# Nanobody variants against an eL8/eL30-family protein

The target is a ribosomal protein eL8/eL30/eS12/Gadd45 domain-containing protein from Gemmatimonadota.

Target sequence: MKKVLSLIGLGYRAGNVSIGVERVRDDLRAGRTYCVVVAEDASTRAHDKAVRLAIARGIPVIRGPSAQVLGAELGKPPVMVVGMRDRGLTDGILSLELEAVRR

Starting nanobody (VHH): QVQLVETGGGLVQPGGSLKLSCAASGSTFRLYMMGWYRQAPGKQRELVATMNNIGLEYSEDSVKGRFTISRDNAKNTVYLQMNSLKPEDTAVYYCNARPLPRWRVQYWGQGTQVTVSS

This is the structural model for those sequences.
């Protein structure tokens, strides 16, 4: 999880992270999103509005840490959902998740 | 290369049930995002239900509460349990796989016909 958070932070500093439900939905609709990270304690609203759209568009969804931990990585209050707008960072995140599954 | 084979379609009366199966080839099935789509005559193919590699599932509103997607990683198989079937559920049902990390690549089965008619 720390390595995934680190990649999200890198993406944020590069301007390649959508933060929050409405921004993630906008970027999903525009075709700019490579994956969505959802906080483990994300609200029903976040799931219904952002995660549902991601799944409908075939965009991978990753279980993240709590909204508080996710927000802290971004220097923000608790964050329910983020979208990754960079292919390379997304490939890195997905590779880390695949390694965890194979163990 | 992923090969997908759907089974379990057929003719059923309204209110009936069917269970579709989709067997997938490959040793990395746990890494696939799996889905069921359907296409009625003269209509575009539409999403029915999906399940990703970490167990998050989604169903379209028109089938929510009636259809349940599940998977068995040991058998490389995804299922669609269809209950309370209606004539508007009549379509060819397709299995779809998107392997991680190259999830933009999609694989499709040949489809299985489901017909709901009196």
């Amino acid at each position: 999880m720390k390595k995934v958070l680190s990649l999200i932070g890198l993406g944020y500093r590069a301007g390649n992270v959508s933060i929050g439900v409405e921004r993630v939905r906008d970027d999903l609709r525009a075709g700019r999103t490579y994956c969505v990270v959802v906080a483990e304690d994300a609200s029903t609203r976040a799931h219904d509005k952002a995660v549902r759209l991601a799944i409908a568009r075939g965009i991978p969804v990753i279980r993240g840490p709590s909204a508080q931990v996710l927000g802290a990585e971004l220097g923000k209050p608790p964050v329910m959902v983020v979208g990754m707008r960079d292919r390379g960072l997304t490939d890195g995140i997905l590779s880390l998740e695949l390694e965890a599954v194979r163990r | 290369q992923v090969q997908l084979v759907e089974t379990g379609g057929g003719l059923v009366q309204p209110g009936g049930s069917l269970k579709l199966s989709c067997a997938a080839s490959g040793s990395t099935f746990r890494l696939y995002m799996m889905g069921w789509y359907r296409q009625a005559p003269g209509k575009q193919r539409e999403l029915v239900a999906t399940m990703n590699n970490i167990g998050l599932e989604y169903s379209e509103d028109s089938v929510k509460g009636r259809f349940t997607i599940s998977r068995d990683n040991a058998k490389n198989t995804v299922y669609l349990q269809m209950n309370s079937l209606k004539p508007e559920d009549t379509a060819v049902y397709y299995c779809n796989a998107r392997p991680l990390p190259r999830w933009r690549v999609q694989y499709w089965g040949q489809g299985t016909q489901v017909t709901v008619s009196s």

The site includes a target helix carrying R52 and I55, a loop from G58 to P60, a strand from V61 to R63, and a helix carrying L98 and V101. Numbering runs sequentially along each chain, with no antibody scheme. All structures and outcomes here are a model's predictions, and none is an experimental measurement. Each variant is made from, and compared with, the template, meaning the best design so far.

## Across the three CDRs

Predicted affinity after R30Y/R98H: reduced. In the template, CDR1's R30 rests against target V101 and CDR3's R98 against target G58. Two long, charged side chains become rings, and the model finds no reliable docking, so neither edit can be singled out.

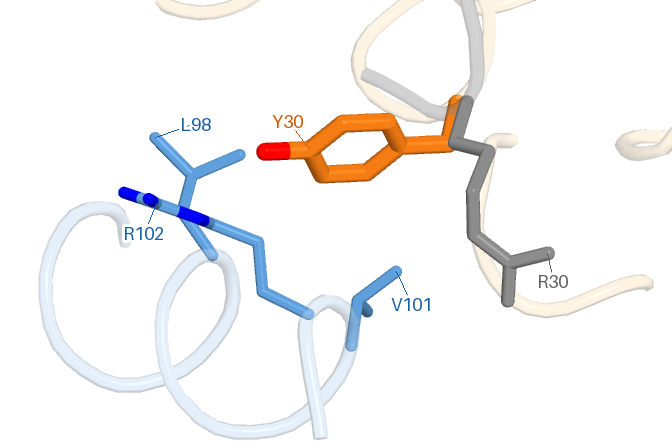
Binder edit R30Y near target L98, V101 and R102, with the old side chain gray, the new one orange and the target's residues blue. These views use one predicted model apiece and draw its polar contacts as dashes; the text counts only contacts that most of the models share.

Following L56R/Y58W, the binder is expected to hold the target less tightly. In CDR2, L56 meets target V61, while Y58 lies against target R52 and I55. The variant's placement is uncertain, though added charge and bulk may suit this partly greasy, partly basic surface poorly.

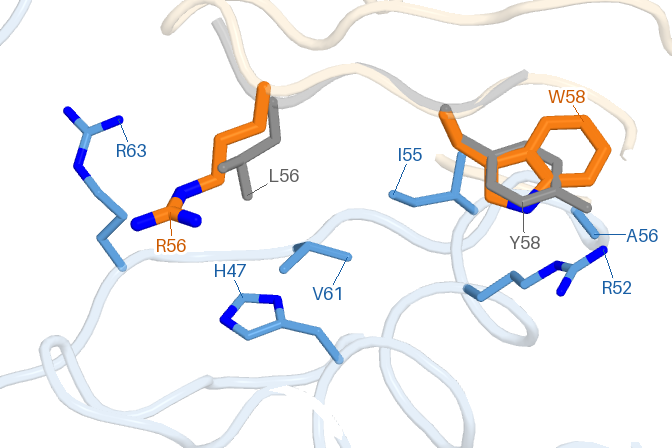
Y58W and L56R, laid onto the template's pose, near target H47, R52, I55, V61 and R63.

Y58L/P101V is expected to lower affinity. It removes the ring beside target R52 and I55, along with the CDR3 proline touching target L98. Both replacements are hydrophobic, yet no dependable pose emerges to explain the loss.

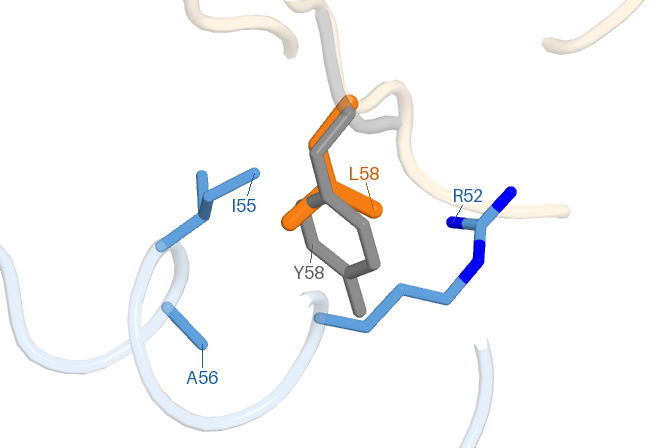
Y58L beside target R52, I55 and A56.

Modelled affinity after I54L/P101R: improved. In CDR2, I54 touches target I62 and R63 and makes a backbone hydrogen bond to R63. Leucine gives up that bond but adds target V61. R101 keeps proline's contact with target L98, reaches L94 and hydrogen-bonds to S95. Arginine's long stem and polar tip plausibly suit that mixed surface, although the credit cannot be divided. This variant becomes the template.

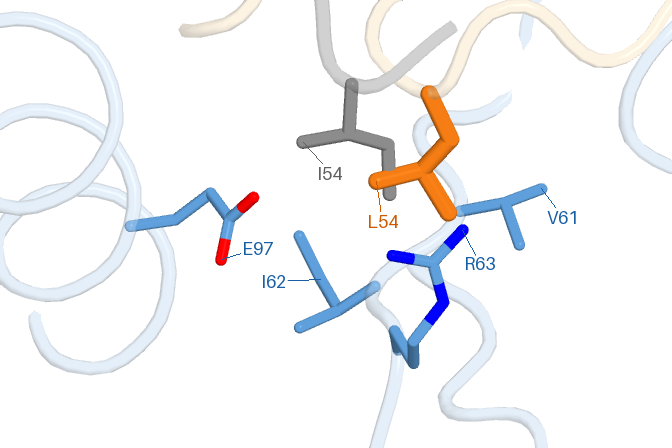
I54L beside target V61, I62, R63 and E97.

## The target strand and the loop before it

With L54E, the binder is predicted to bind less tightly. Leucine covers target V61, I62 and R63, whereas the glutamate variant has no trustworthy pose. Glutamate could in principle pair with target R63, but a charge against the two hydrophobic residues probably costs more.

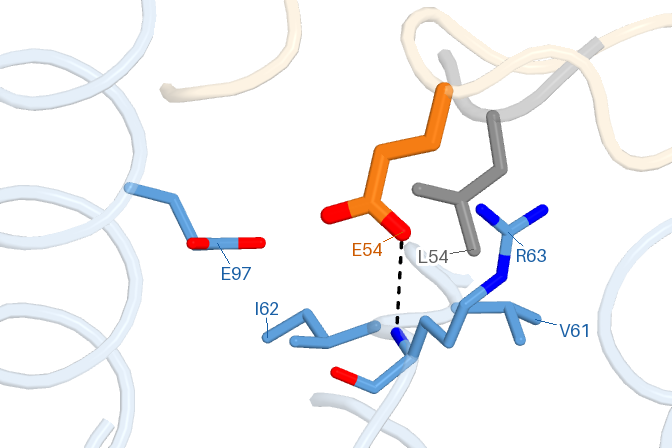
L54E near target V61, I62, R63 and E97.

M33Q is expected to raise affinity substantially. In CDR1, methionine lies against target G58 and P60, while glutamine instead hydrogen-bonds to the backbone of target I55. Backbone carbonyls near a helix end often lack partners, so an amide may be especially useful here, even though a few hydrophobic contacts disappear elsewhere. M33Q joins the template.

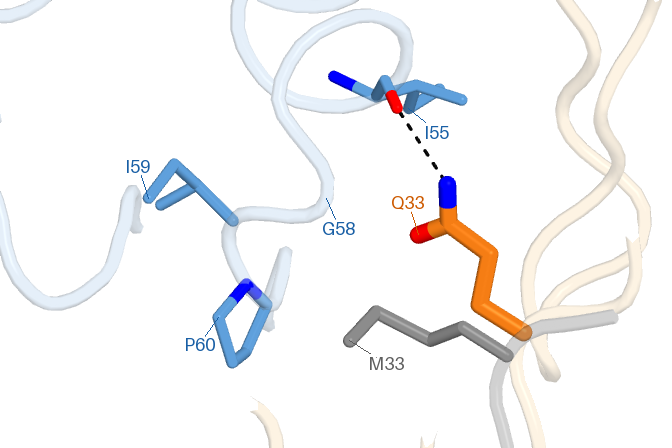
M33Q beside target I55, G58, I59 and P60.

## CDR3 and CDR2 side chains along the loop and strand

Computed affinity after R98K/R104T: reduced. Lysine only grazes target G58, where arginine sits closely. In CDR3, T104 removes a positive charge near target R87 but also gives up target Y34. Binder W103 trades target I59 and P60 for R87, and binder R101 gains a salt bridge to target D91. The rearrangement apparently does not repay the lost packing.

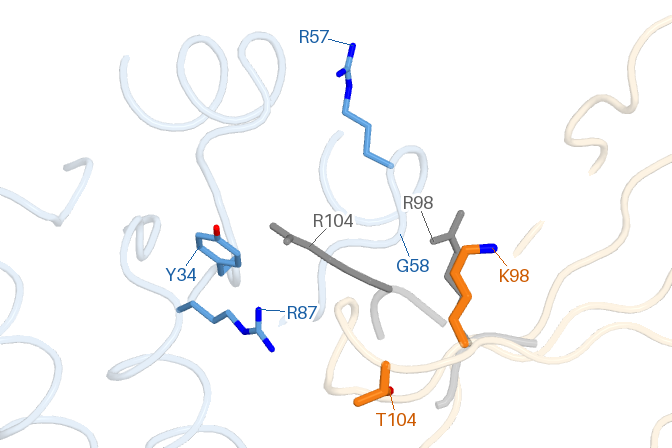
R98K and R104T near target Y34, R57, G58 and R87.

Following L100F, binding is predicted to be weaker. CDR3's leucine contacts target L94, and phenylalanine keeps that contact while adding target E97. The contacts alone do not explain the decline, though a rigid ring may fit less comfortably.

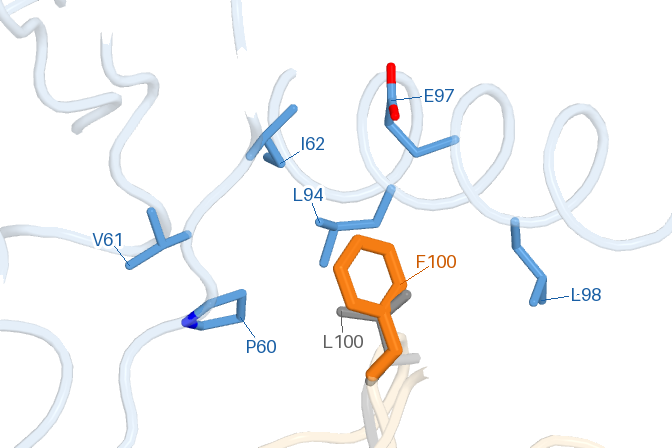
L100F among target P60, V61, I62, L94, E97 and L98.

L54S is expected to lower affinity sharply. Leucine sits against target V61 and R63, but little serine merely brushes R63 and E97. Binder Q33, N52 and L56 all lose their hold on target I55, despite new backbone hydrogen bonds elsewhere. Hydrophobic volume at position 54 seems to help seat the neighbouring residues.

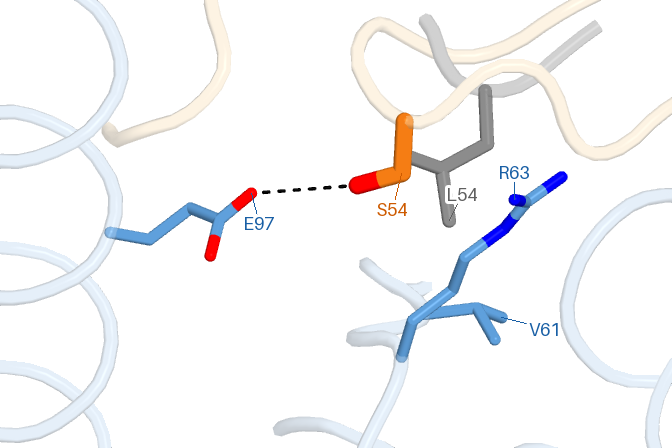
L54S near target V61, R63 and E97.

## Around target I55 and G58

Predicted affinity after Q33L/L56F: greatly reduced. L33 touches target G58 but cannot make glutamine's hydrogen bond to I55. F56 leaves target I55 for V38, H47, V61 and R63, while binder L54 loses V61. Given the result of M33Q, the missing amide is a reasonable suspect, but this pair does not isolate it.

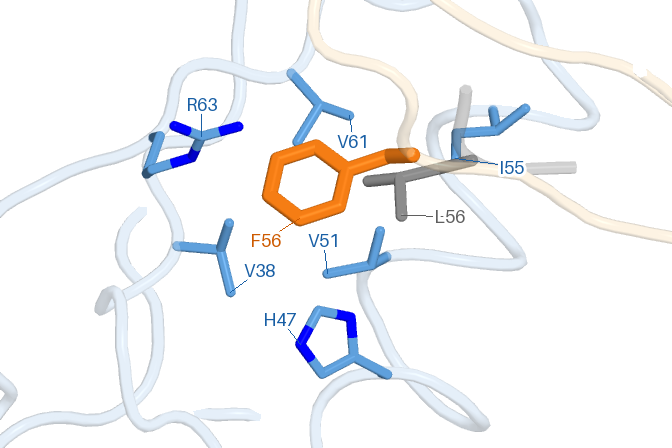
L56F among target V38, H47, V51, I55, V61 and R63.

With R98V, the binder is expected to bind far less tightly. Valine hardly reaches target G58, and binder L54 also loses target V61. Glycine offers no side chain, so arginine's length and flat tip may be needed to lie along the backbone. That would fit the poorer variants containing histidine or lysine here.

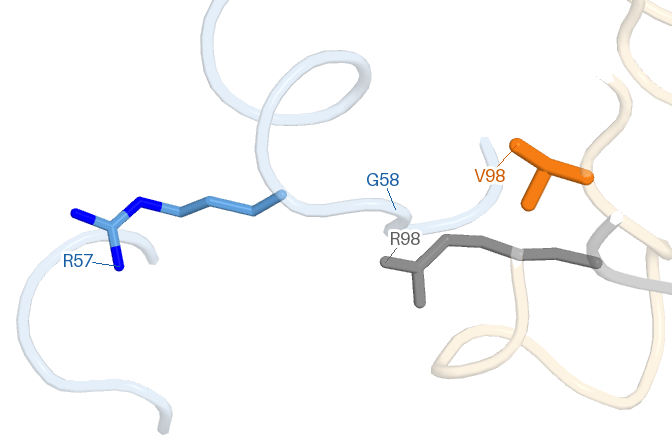
R98V near target R57 and G58.

L54P/R101D is expected to lower affinity markedly. P54 makes a backbone hydrogen bond to target R63 in place of leucine's packing. D101 touches target L98 but lacks arginine's bond to S95. The whole pose shifts and binder Q33 loses its bond to target I55, so the cause could lie with either edit or both.

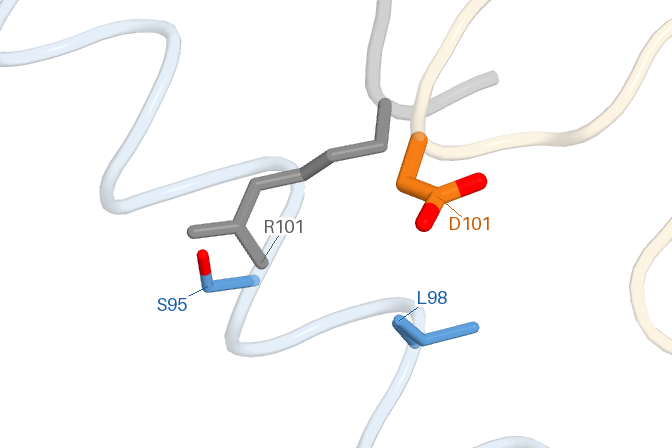
R101D beside target S95 and L98.

Modelled affinity after R30K/Q33Y: greatly reduced. In this template R30 only skims target V101, while Q33 bonds to the I55 backbone. The variant cannot be placed with confidence. Swapping the amide for a bulky ring looks the more disruptive change, but that is an inference.

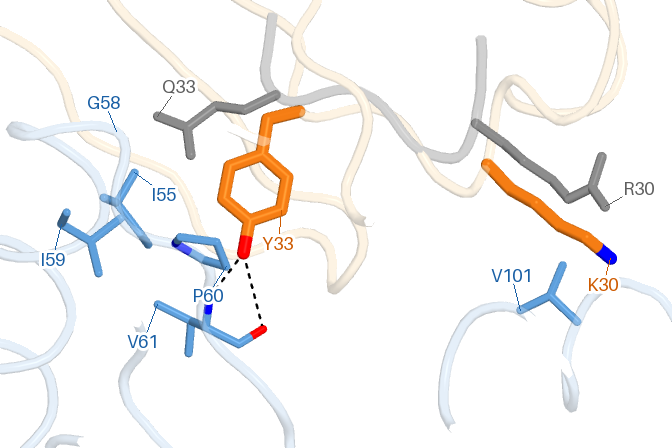
Q33Y and R30K near target I55, G58, P60 and V101.

Following Y58H, binding is predicted to be much weaker. Tyrosine lies against target R52 and A56. Histidine keeps both, adds I55 and hydrogen-bonds to R52, which looks favourable locally. However, binder Q33 moves its bond from target I55 to G58, and binder N52 loses I55. The smaller ring may let its neighbours settle into a poorer arrangement.

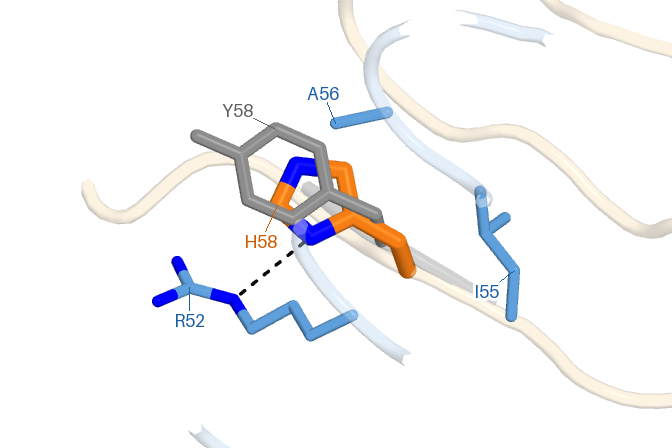
Y58H beside target R52, I55 and A56.

## Toward the target's helices

N53H/L56F is expected to raise affinity. CDR2's N53 has no lasting partner, whereas histidine leans against target E97 and hydrogen-bonds to it. F56 keeps leucine's contact with target I55 and spreads over V38, H47, V51 and V61, a largely hydrophobic patch suited to a ring. Binder R30 also gains a bond to the target V101 backbone. L56F is thus compatible with a gain when Q33 is present, though its own share is unknown. Both edits enter the template.

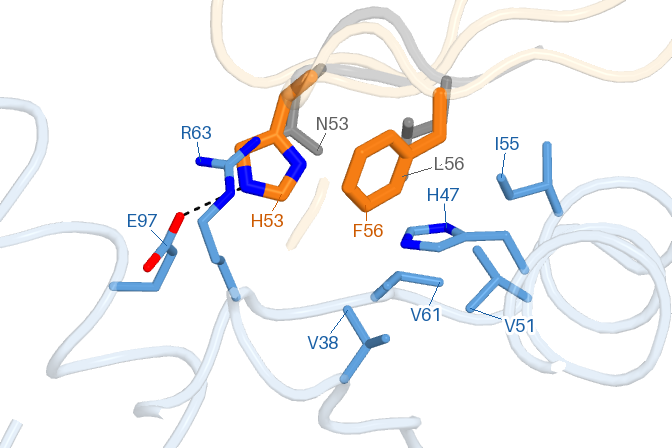
L56F and N53H with target V38, H47, V51, I55, V61 and E97.

Computed affinity after T28D/E57D: improved. CDR1's T28 makes no persistent contact, but aspartate forms a salt bridge with target R102. Position 57 in CDR2 stays at the fringe of target R52 and I55 with either acid. The new charge pair is the likelier explanation, although it is not tested alone. Both edits are carried forward.

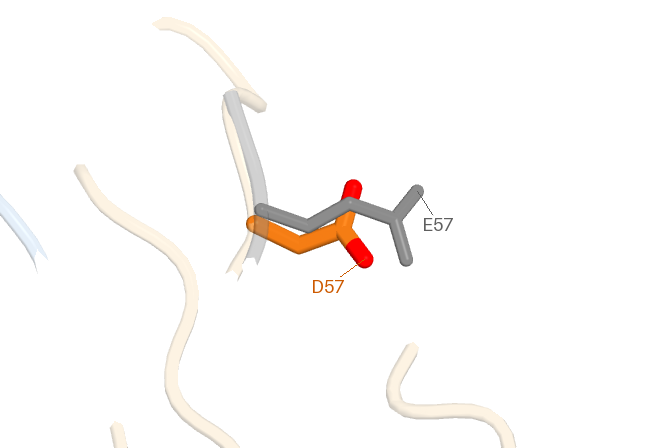
E57D, with no target residue close enough to be drawn.

With L100G/R101T, the binder is predicted to bind far less tightly. Glycine gives up leucine's packing against target L94 and E97. Threonine keeps target L98 but loses L94 and the hydrogen bond to S95. Shortening both side chains probably leaves this helix poorly covered, and glycine may also loosen CDR3.

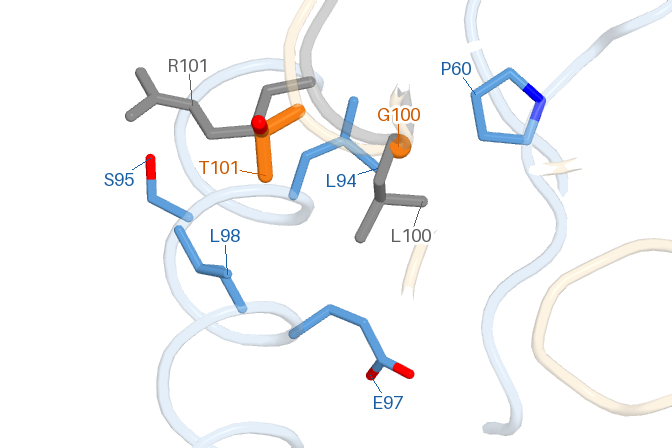
R101T and L100G near target P60, L94, S95, E97 and L98.

## The target's strands and P60

L54F/W103D is expected to lower affinity steeply. F54 retains leucine's contacts with target V61, I62 and R63 and adds E97. CDR3's W103 covers target Y34, I59 and P60, while aspartate leaves them and only brushes R87. Either a charge beside that hydrophobic patch or crowding at position 54 could be responsible.

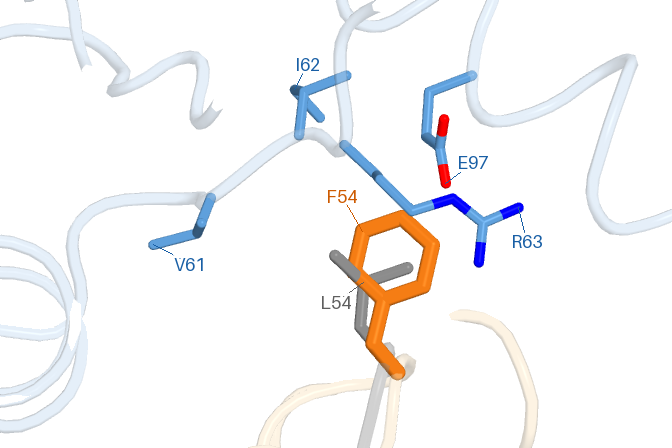
L54F beside target V61, I62, R63 and E97.

Predicted affinity after R102N/W103P: essentially unchanged. Binder position 102, in CDR3, has no stable partner with either side chain. P103 keeps target P60 but gives up Y34 and I59. Tryptophan therefore appears replaceable in this pairing, perhaps because proline is nonpolar and stiffens the loop. The template stays as it is.

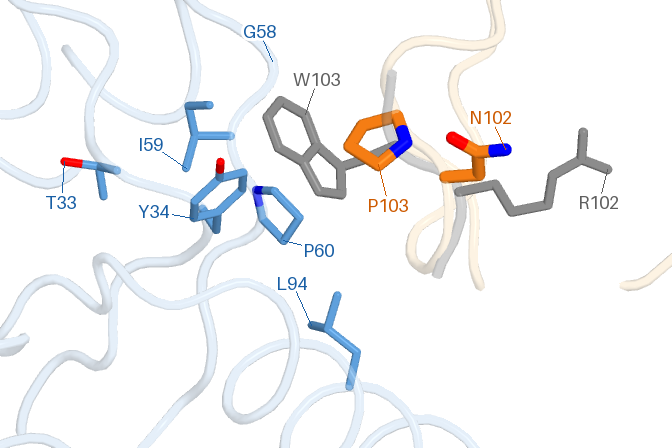
W103P and R102N near target T33, Y34, G58, I59, P60 and L94.

## What this target wants from a binder

The best design carries T28D/M33Q/N53H/I54L/L56F/E57D/P101R. Its modelled interface is confident, and its predicted binding is far better than that of the starting nanobody.

Best design: QVQLVETGGGLVQPGGSLKLSCAASGSDFRLYQMGWYRQAPGKQRELVATMNHLGFDYSEDSVKGRFTISRDNAKNTVYLQMNSLKPEDTAVYYCNARPLRRWRVQYWGQGTQVTVSS

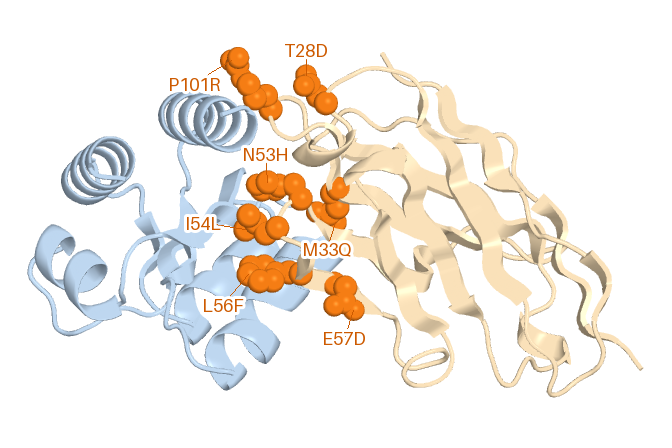
The whole complex, with the target pale blue, the binder pale orange and the side chains that differ from the start as orange spheres.

The predictions favor glutamine at binder position 33, bonding to the target I55 backbone, and this is the only gain traced to a single edit. Single edits also support keeping leucine at 54 over the target's V61–R63 strand, tyrosine at 58 beside target R52, arginine at 98 along target G58, and leucine at 100 against target L94.

On the less direct evidence of paired edits, they favor an aromatic ring at binder position 56, a long arginine at 101 reaching target S95, histidine at 53 facing target E97, and an acid at 28 facing target R102. Binder positions 102 and 103 tolerate asparagine and proline together.

The predictions disfavor small or acidic residues at 54, a short side chain at 98, and trimming 100 and 101 together. They also count against changes that disturb the Q33 bond to target I55. Extra local contacts are no guarantee, since both L100F and Y58H add some and are still expected to bind less tightly.